Side-chain replacements in a nanobody designed against a response regulatory domain

The target was a response regulatory domain-containing protein from Gammaproteobacteria. Its binding site centred on the N-terminal segment and a neighbouring helix end and loop, a surface that combined acidic side chains, exposed backbone and small hydrophobic patches.

Target sequence: MDLKNEKLILVVDDDVDTLEIAALLLSDIGYAVVTAADAQEALEHIDTYPGIDLLFTDLQMPGMLDGYGLISYLRSNGNNVPAILTSGLGRSPNGLPERTIFLSKPYTRGGLVQQIETFVGH

The binder was a 118-residue nanobody with this starting sequence: EVQLVESGGGLVQPGGSLRLSCAASGFTFSDYSMSWVRQAPGKGLEWIGRIFRSGGTLYNPSLQSLVTISRDNSKNTLYLQMNSLRAEDTATYYCARRDPGSSDMDYWGQGTTVTVSS

This is the structural model for those sequences.
Amino acid sequence: MDLKNEKLILVVDDDVDTLEIAALLLSDIGYAVVTAADAQEALEHIDTYPGIDLLFTDLQMPGMLDGYGLISYLRSNGNNVPAILTSGLGRSPNGLPERTIFLSKPYTRGGLVQQIETFVGH
Amino acid sequence: EVQLVESGGGLVQPGGSLRLSCAASGFTFSDYSMSWVRQAPGKGLEWIGRIFRSGGTLYNPSLQSLVTISRDNSKNTLYLQMNSLRAEDTATYYCARRDPGSSDMDYWGQGTTVTVSS
Repeated sequence: MDLKNEKLILVVDDDVDTLEIAALLLSDIGYAVVTAADAQEALEHIDTYPGIDLLFTDLQMPGMLDGYGLISYLRSNGNNVPAILTSGLGRSPNGLPERTIFLSKPYTRGGLVQQIETFVGH
Repeated sequence: EVQLVESGGGLVQPGGSLRLSCAASGFTFSDYSMSWVRQAPGKGLEWIGRIFRSGGTLYNPSLQSLVTISRDNSKNTLYLQMNSLRAEDTATYYCARRDPGSSDMDYWGQGTTVTVSS
């Protein structure tokens, strides 16, 4: 059953080029994708699509919440959406939120696929 | 017992329109996200779109201009409006309930068949 495009991933990154590249990669793998440039836009998507299958967010973002803050906010409000937190800084934050994994940049397509399949199954 | 029953299929001319219904029972319909999926003869399953419990919709981009999904929670009914139908839209159309825990479609209807032909 090849219904991967029924699974929805929210990609969050304030860098327009990085956001576009990640969205195209995930679309090419076969997922449905919505994008956000910051945490506020991400929360608006989550309100529109309650039941997003995966949150894929950059750690470093301007505004009231960075990527860690966005995930923590969701957990505090009872939202357990699986999350991938990505960063170019090379190290994981101490104490990741629940149902969250860290993925350092740069990452390969195969590495990304493996991490996503941990949460949305196969 | 969870049941999903599609209806409204039939023969339609190219360029025509059709609205399919999916009657749901045995669960609290308003709590669930729902999807429409179709299968053309001899082909694999093709996802059409998803409607969330919020009423928000997400569509397969290749079908987005042809379809509209809606729901009526007071009637426990999911709808698929199809317009400008073509011969390649001939298929069996299924509604499916999304399991919130497993990111998968756990219950499917029996399907309703749409034939687009002159």

Residues were numbered sequentially along each chain, without an antibody numbering scheme. All structures and binding outcomes were computed from models, not measured.

In the starting model, the binder's Arg50 and Arg98 faced the target's Glu6 and Asp53, while its CDR2 loop lay against target Thr48 through Gly51. Each variant carried a single replacement and was compared with the baseline, the best design up to that point.

Ser54Thr changed a CDR2 serine that hydrogen-bonded to the backbone of target Thr48 and rested against target Pro50. The resulting complex was predicted to hold together less tightly than the baseline, so serine stayed. The threonine could not be placed reliably, but its extra methyl group may have crowded this close contact.

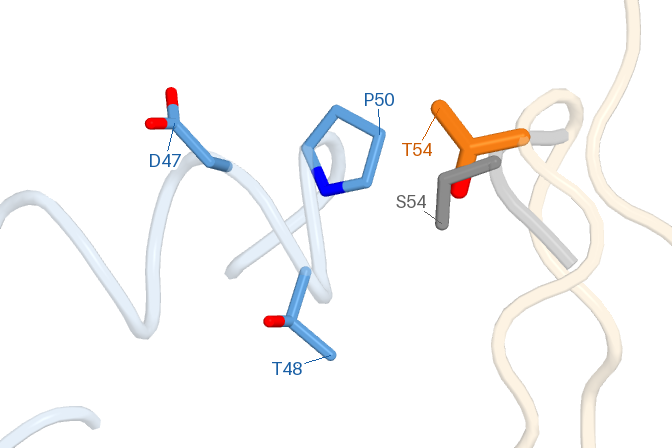
Ser54Thr is shown with the old side chain in gray, the new one in orange, and target Asp47, Thr48 and Pro50 in blue. Each close-up shows one of several predicted models, with close polar atoms joined by dashes; the text goes by what most predictions agree on, which may be fewer bonds.

Arg98His replaced a CDR3 arginine that formed salt bridges with target Glu6 and Asp53. With this replacement, binding was expected to be far poorer, and the baseline stood. No dependable structure emerged. Histidine, being shorter and mostly uncharged, probably could not pair with the carboxylates as arginine had.

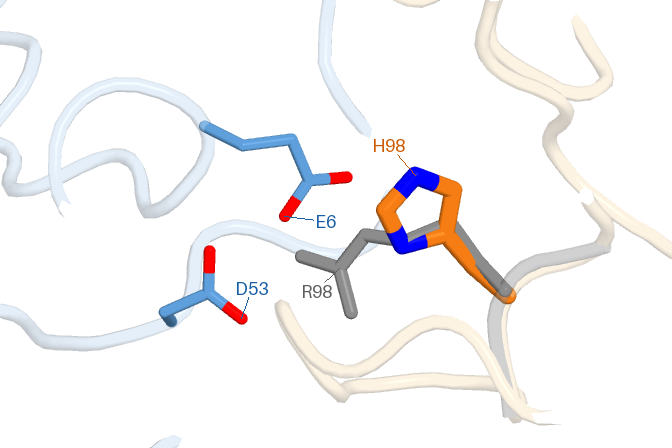
Arg98His is overlaid on the earlier design's pose beside target Glu6 and Asp53.

Arg53Ile altered a CDR2 residue that lay against target Pro50 and hydrogen-bonded to its backbone. Predicted affinity was higher, and this variant became the baseline. Isoleucine gave up the hydrogen bond but kept the packing, suggesting that a compact nonpolar side chain suited the proline ring. CDR3 contacts also changed and may have contributed: binder Ser103 shifted its packing from target Lys7 to Asp53, and binder Asp104 gained packing and a hydrogen bond with target His122.

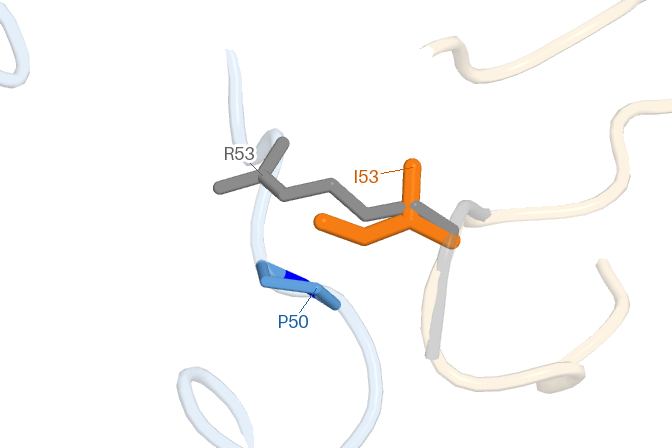
Arg53Ile is shown with target Pro50.

Ser103Tyr changed a CDR3 serine that touched and hydrogen-bonded to target Asp53, while its backbone bonded to target Lys7. The tyrosine form was predicted to grip the target less tightly and was set aside. Its contacts remained uncertain, though the long phenolic side chain may have fitted poorly beside the target's aspartate.

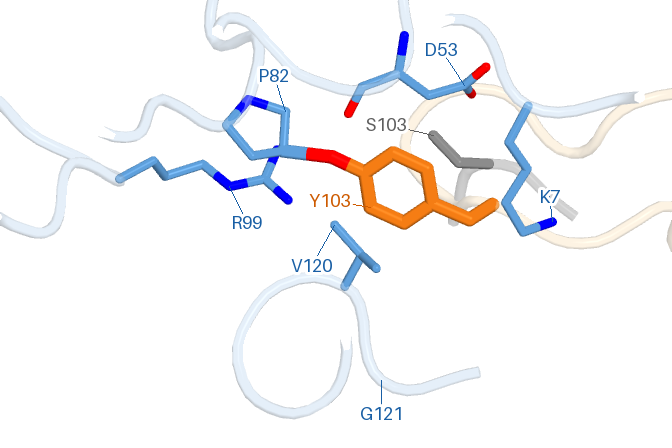
Ser103Tyr is shown with target Lys7, Asp53, Pro82 and Arg99.

Gly101Tyr added a side chain at a CDR3 position that had no consistent contact with the target. The binding prediction was essentially no change, and glycine was retained. The tyrosine lay against target Arg99 and bonded to it through its own backbone, but binder Asp104 lost its contacts with target His122. The gain and the loss may have cancelled.

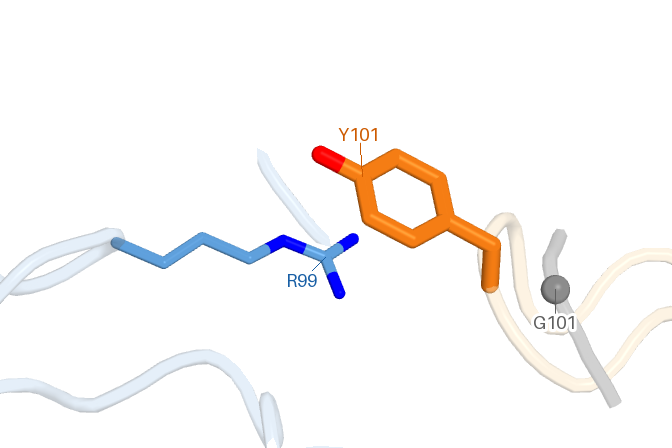
Gly101Tyr is shown with target Arg99.

Arg50Ser replaced a CDR2 arginine that formed a salt bridge with target Asp53 and hydrogen bonds to the backbone of target Glu6 and Gly51. The modelled complex was bound far less tightly than the baseline, and arginine stayed. The variant's arrangement was unresolved, but serine presumably lacked both the reach and the charge to sustain that network.

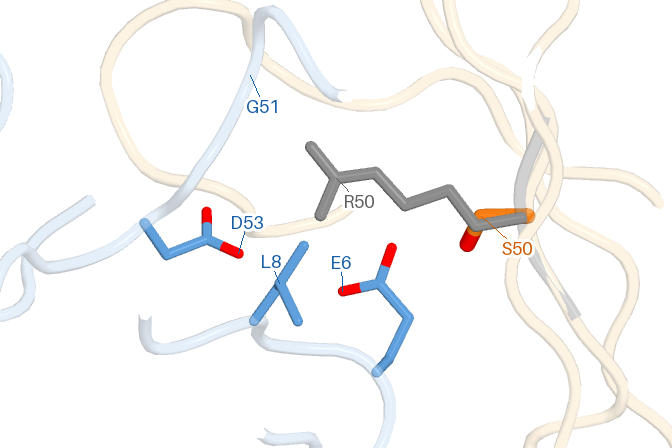
Arg50Ser is overlaid on the earlier design's pose with target Glu6, Leu8, Gly51 and Asp53.

Met105His changed a CDR3 methionine nestled against target Leu3 and Glu6. With histidine there, binding was expected to be much poorer, so the replacement was dropped. No reliable contacts could be assigned. A rigid polar ring was probably a poor substitute for a flexible nonpolar chain able to mould itself to this surface.

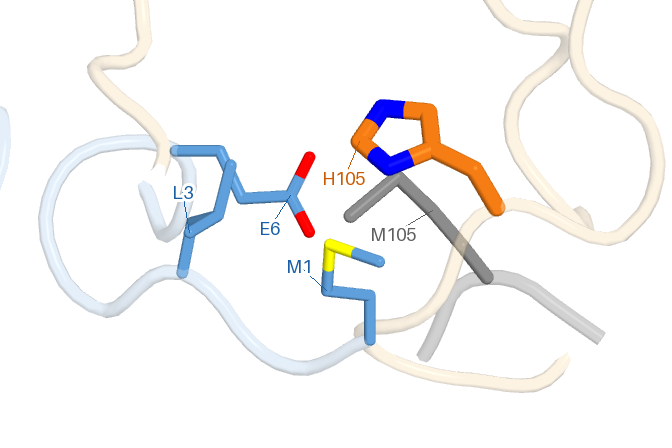
Met105His is shown with target Met1, Leu3 and Glu6.

Arg98His was tried again, now in the baseline carrying Ile53, where the arginine still bridged target Glu6 and Asp53 but also lay near the like charge of target Lys7. Computed affinity was again far lower, and the variant was discarded. Although its geometry was uncertain, any relief of repulsion apparently mattered less than the salt bridges.

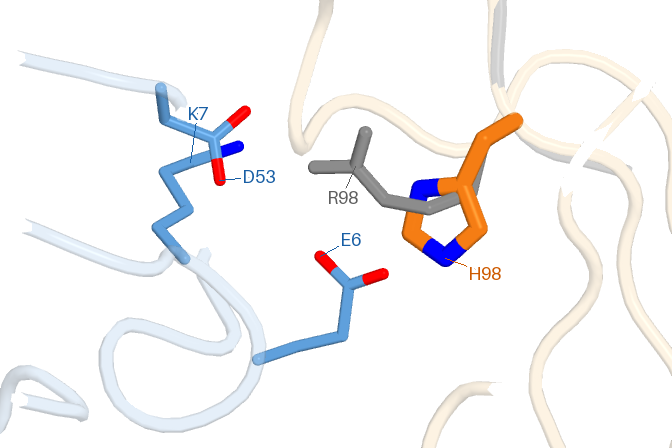
Arg98His is overlaid on the earlier design's pose with target Glu6, Lys7 and Asp53.

Phe52Glu replaced a CDR2 aromatic ring that covered target Tyr49, Pro50 and Gly51. The glutamate form was predicted to grip far less tightly and was not kept. It had no well-defined placement. The likely cost was the loss of ring packing together with the placing of a charge against a largely nonpolar patch.

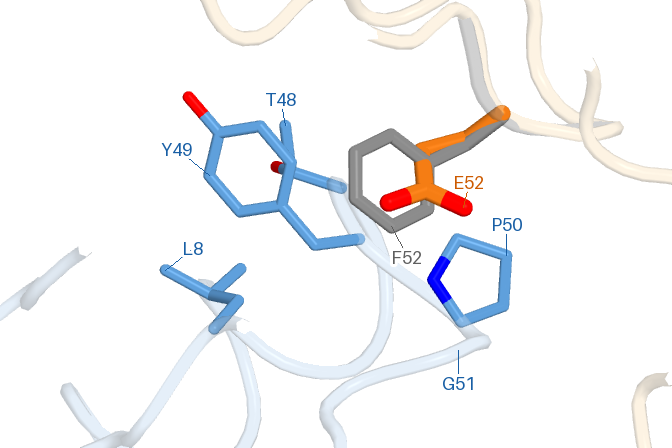
Phe52Glu is overlaid on the earlier design's pose with target Leu8 and Thr48 through Gly51.

Arg98Asn put a neutral amide in place of the binder arginine that paired with target Glu6 and Asp53. The binding prediction was a large loss, leaving the baseline unchanged. The new contacts could not be established, but asparagine's ability to donate hydrogen bonds seemingly did not make up for its short reach and lack of charge.

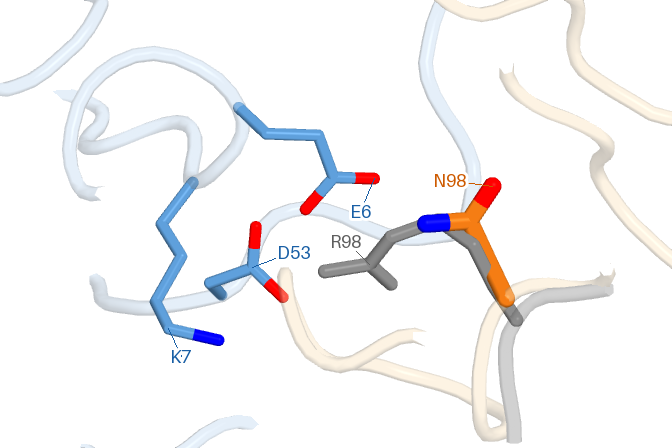
Arg98Asn is overlaid on the earlier design's pose with target Glu6, Lys7 and Asp53.

Arg98Lys exchanged the same arginine, salt-bridged to target Glu6 and Asp53, for another basic residue. This complex was computed to be far less tightly bound than the baseline, so arginine remained. No trustworthy structure was obtained, yet the result implied that positive charge alone was insufficient. Arginine's broad, flat guanidinium group can share hydrogen bonds between carboxylates in a geometry that lysine's amino group cannot readily copy.

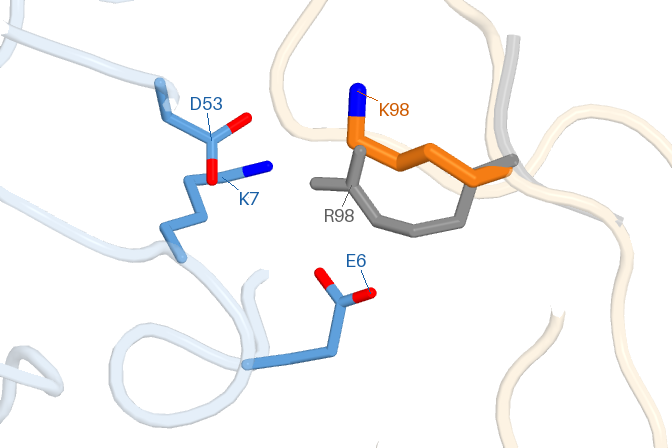
Arg98Lys is overlaid on the earlier design's pose with target Glu6, Lys7 and Asp53.

Asp104Tyr changed the CDR3 aspartate that touched and hydrogen-bonded to target His122. With this replacement, binding was expected to be far poorer, and aspartate was kept. The tyrosine's position was uncertain. Its bulk may have disturbed the loop, or the negative charge may have been useful near target Lys7.

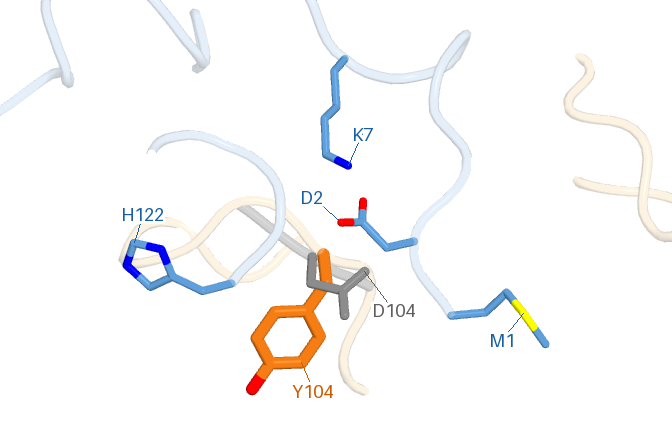
Asp104Tyr is shown with target Met1, Asp2, Lys7 and His122.

Phe52Met substituted a flexible hydrophobic chain for the binder ring lying over target Tyr49, Pro50 and Gly51. Predicted affinity was far lower than that of the baseline, and phenylalanine stayed. The model offered no firm contacts. Taken with the glutamate variant, this suggested that the patch called for a flat aromatic face as well as hydrophobicity.

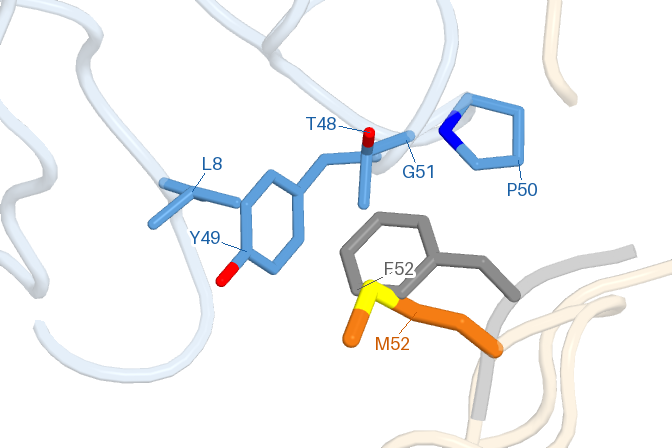
Phe52Met is shown with target Leu8 and Thr48 through Gly51.

Arg50His placed an imidazole where the binder's arginine linked target Asp53 with the backbone of target Glu6 and Gly51. The histidine form was modelled as gripping much less tightly and was rejected. Its binding geometry was unclear, but a short, mostly neutral ring was unlikely to span those partners.

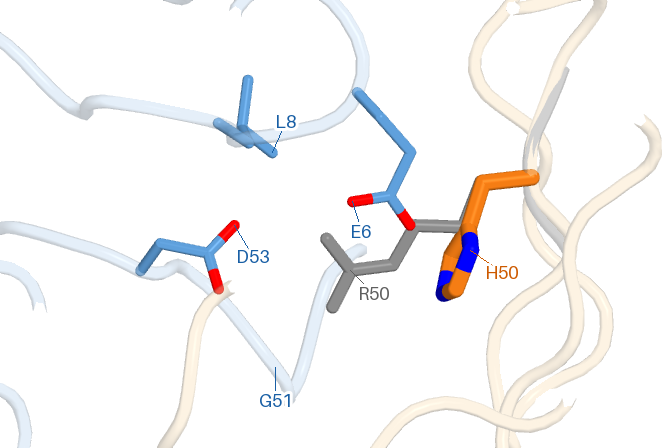
Arg50His is overlaid on the earlier design's pose with target Glu6, Leu8, Gly51 and Asp53.

Arg98Tyr introduced a phenol at the binder position that bridged target Glu6 and Asp53. The binding prediction was a large loss, and the baseline was retained. The side chain could not be located with confidence. Size and a hydroxyl donor apparently could not stand in for the guanidinium group.

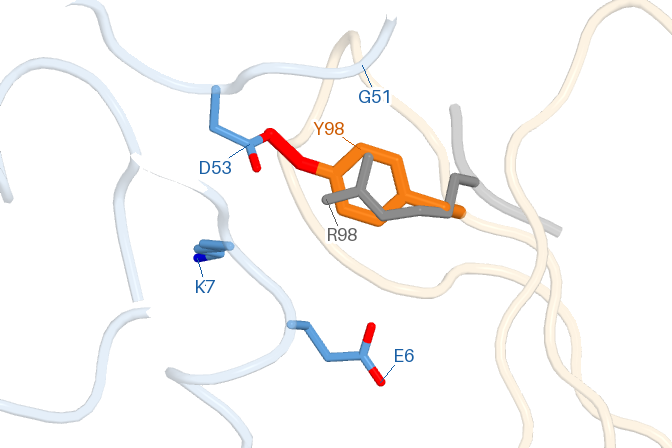
Arg98Tyr is shown with target Glu6, Lys7, Gly51 and Asp53.

Ser103His changed the binder serine that hydrogen-bonded to target Asp53 and, through its backbone, to target Lys7. The complex was predicted to be more tightly bound, and His103 joined Ile53 in the baseline. Histidine preserved those bonds and extended the packing to target Pro82, although binder Asp104 lost its contacts with target His122. The imidazole probably filled more space than serine while keeping a polar atom near the target's aspartate, which the longer tyrosine may not have managed.

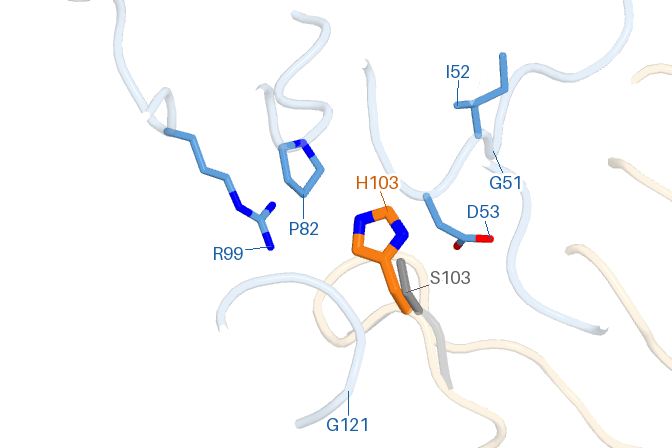
Ser103His is shown with target Gly51, Ile52, Asp53, Pro82 and Arg99.

Gly56Thr altered a CDR2 glycine that only grazed target Thr48. With threonine there, binding was expected to be better, and the replacement was carried into the baseline. The new residue hydrogen-bonded to the backbone of target Thr48 and settled against both that residue and target Tyr49. Its hydroxyl and methyl groups seemed well matched to a surface offering backbone and side-chain contacts together.

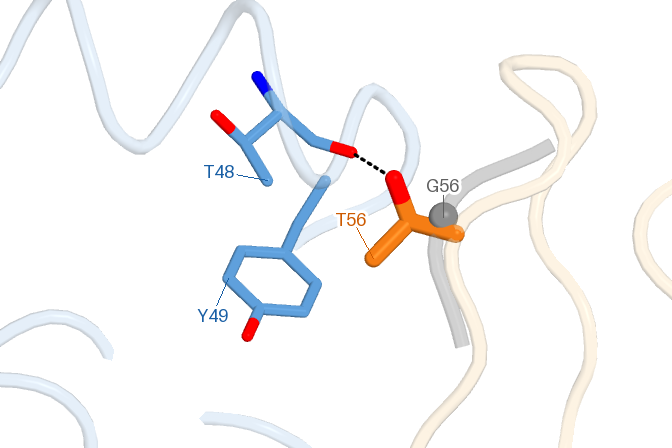
Gly56Thr is shown with target Thr48 and Tyr49.

Arg50Phe put an aromatic ring in place of the binder arginine that engaged target Asp53 and the backbone of target Glu6 and Gly51. Computed affinity was far lower, and arginine was retained. No reliable arrangement was found. Phenylalanine's side chain could supply neither a salt bridge nor hydrogen bonds, so, as with serine and histidine, disruption of the polar network was the likely cause.

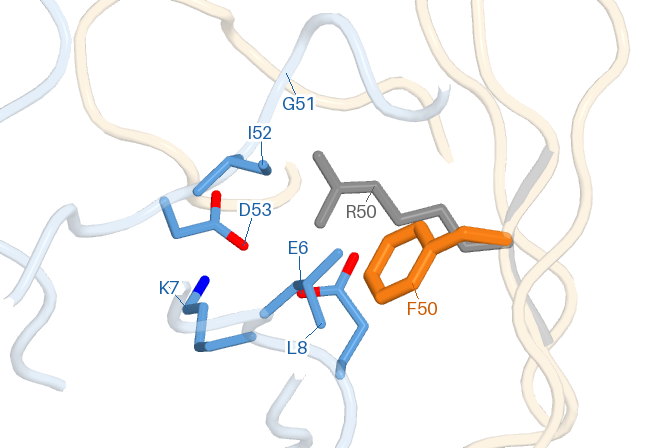
Arg50Phe is overlaid on the earlier design's pose with target Glu6 through Leu8 and Gly51 through Asp53.

The best design overall was Arg53Ile/Gly56Thr/Ser103His. It was predicted to bind far better than the starting nanobody, and its interface was modelled with confidence.

Final sequence: EVQLVESGGGLVQPGGSLRLSCAASGFTFSDYSMSWVRQAPGKGLEWIGRIFISGTTLYNPSLQSLVTISRDNSKNTLYLQMNSLRAEDTATYYCARRDPGSHDMDYWGQGTTVTVSS

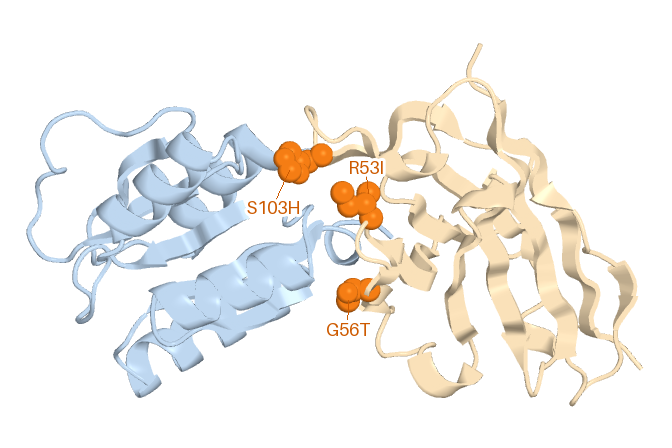
The whole final complex is shown with the target in pale blue, the binder in pale orange and the side chains that differ from the start as orange spheres.

The predictions favoured a binder with arginines at positions 50 and 98, meeting the target's Glu6, Asp53 and nearby backbone. Along target Thr48 to Pro50, they favoured a CDR2 with aromatic Phe52, nonpolar Ile53 and the small hydrogen-bonding residues Ser54 and Thr56. In CDR3 they favoured His103 against target Asp53 and Pro82, flexible Met105 against target Glu6, and acidic Asp104, which formed a salt bridge with target Lys7 in the final model. Binder Ser35, Leu45, Trp47 and Leu58 also contacted the target's N-terminal segment but were never varied, and tyrosine at binder position 101 offered no net benefit.

The predictions argued most strongly against replacing either central arginine, even with lysine at position 98, and against removing the ring at binder position 52, placing tyrosine at 104 or placing histidine at 105. Threonine at 54 and tyrosine at 103 were also disfavoured. Predicted binding improved when the charged centre was left intact and moderately sized side chains were fitted to the surface around it.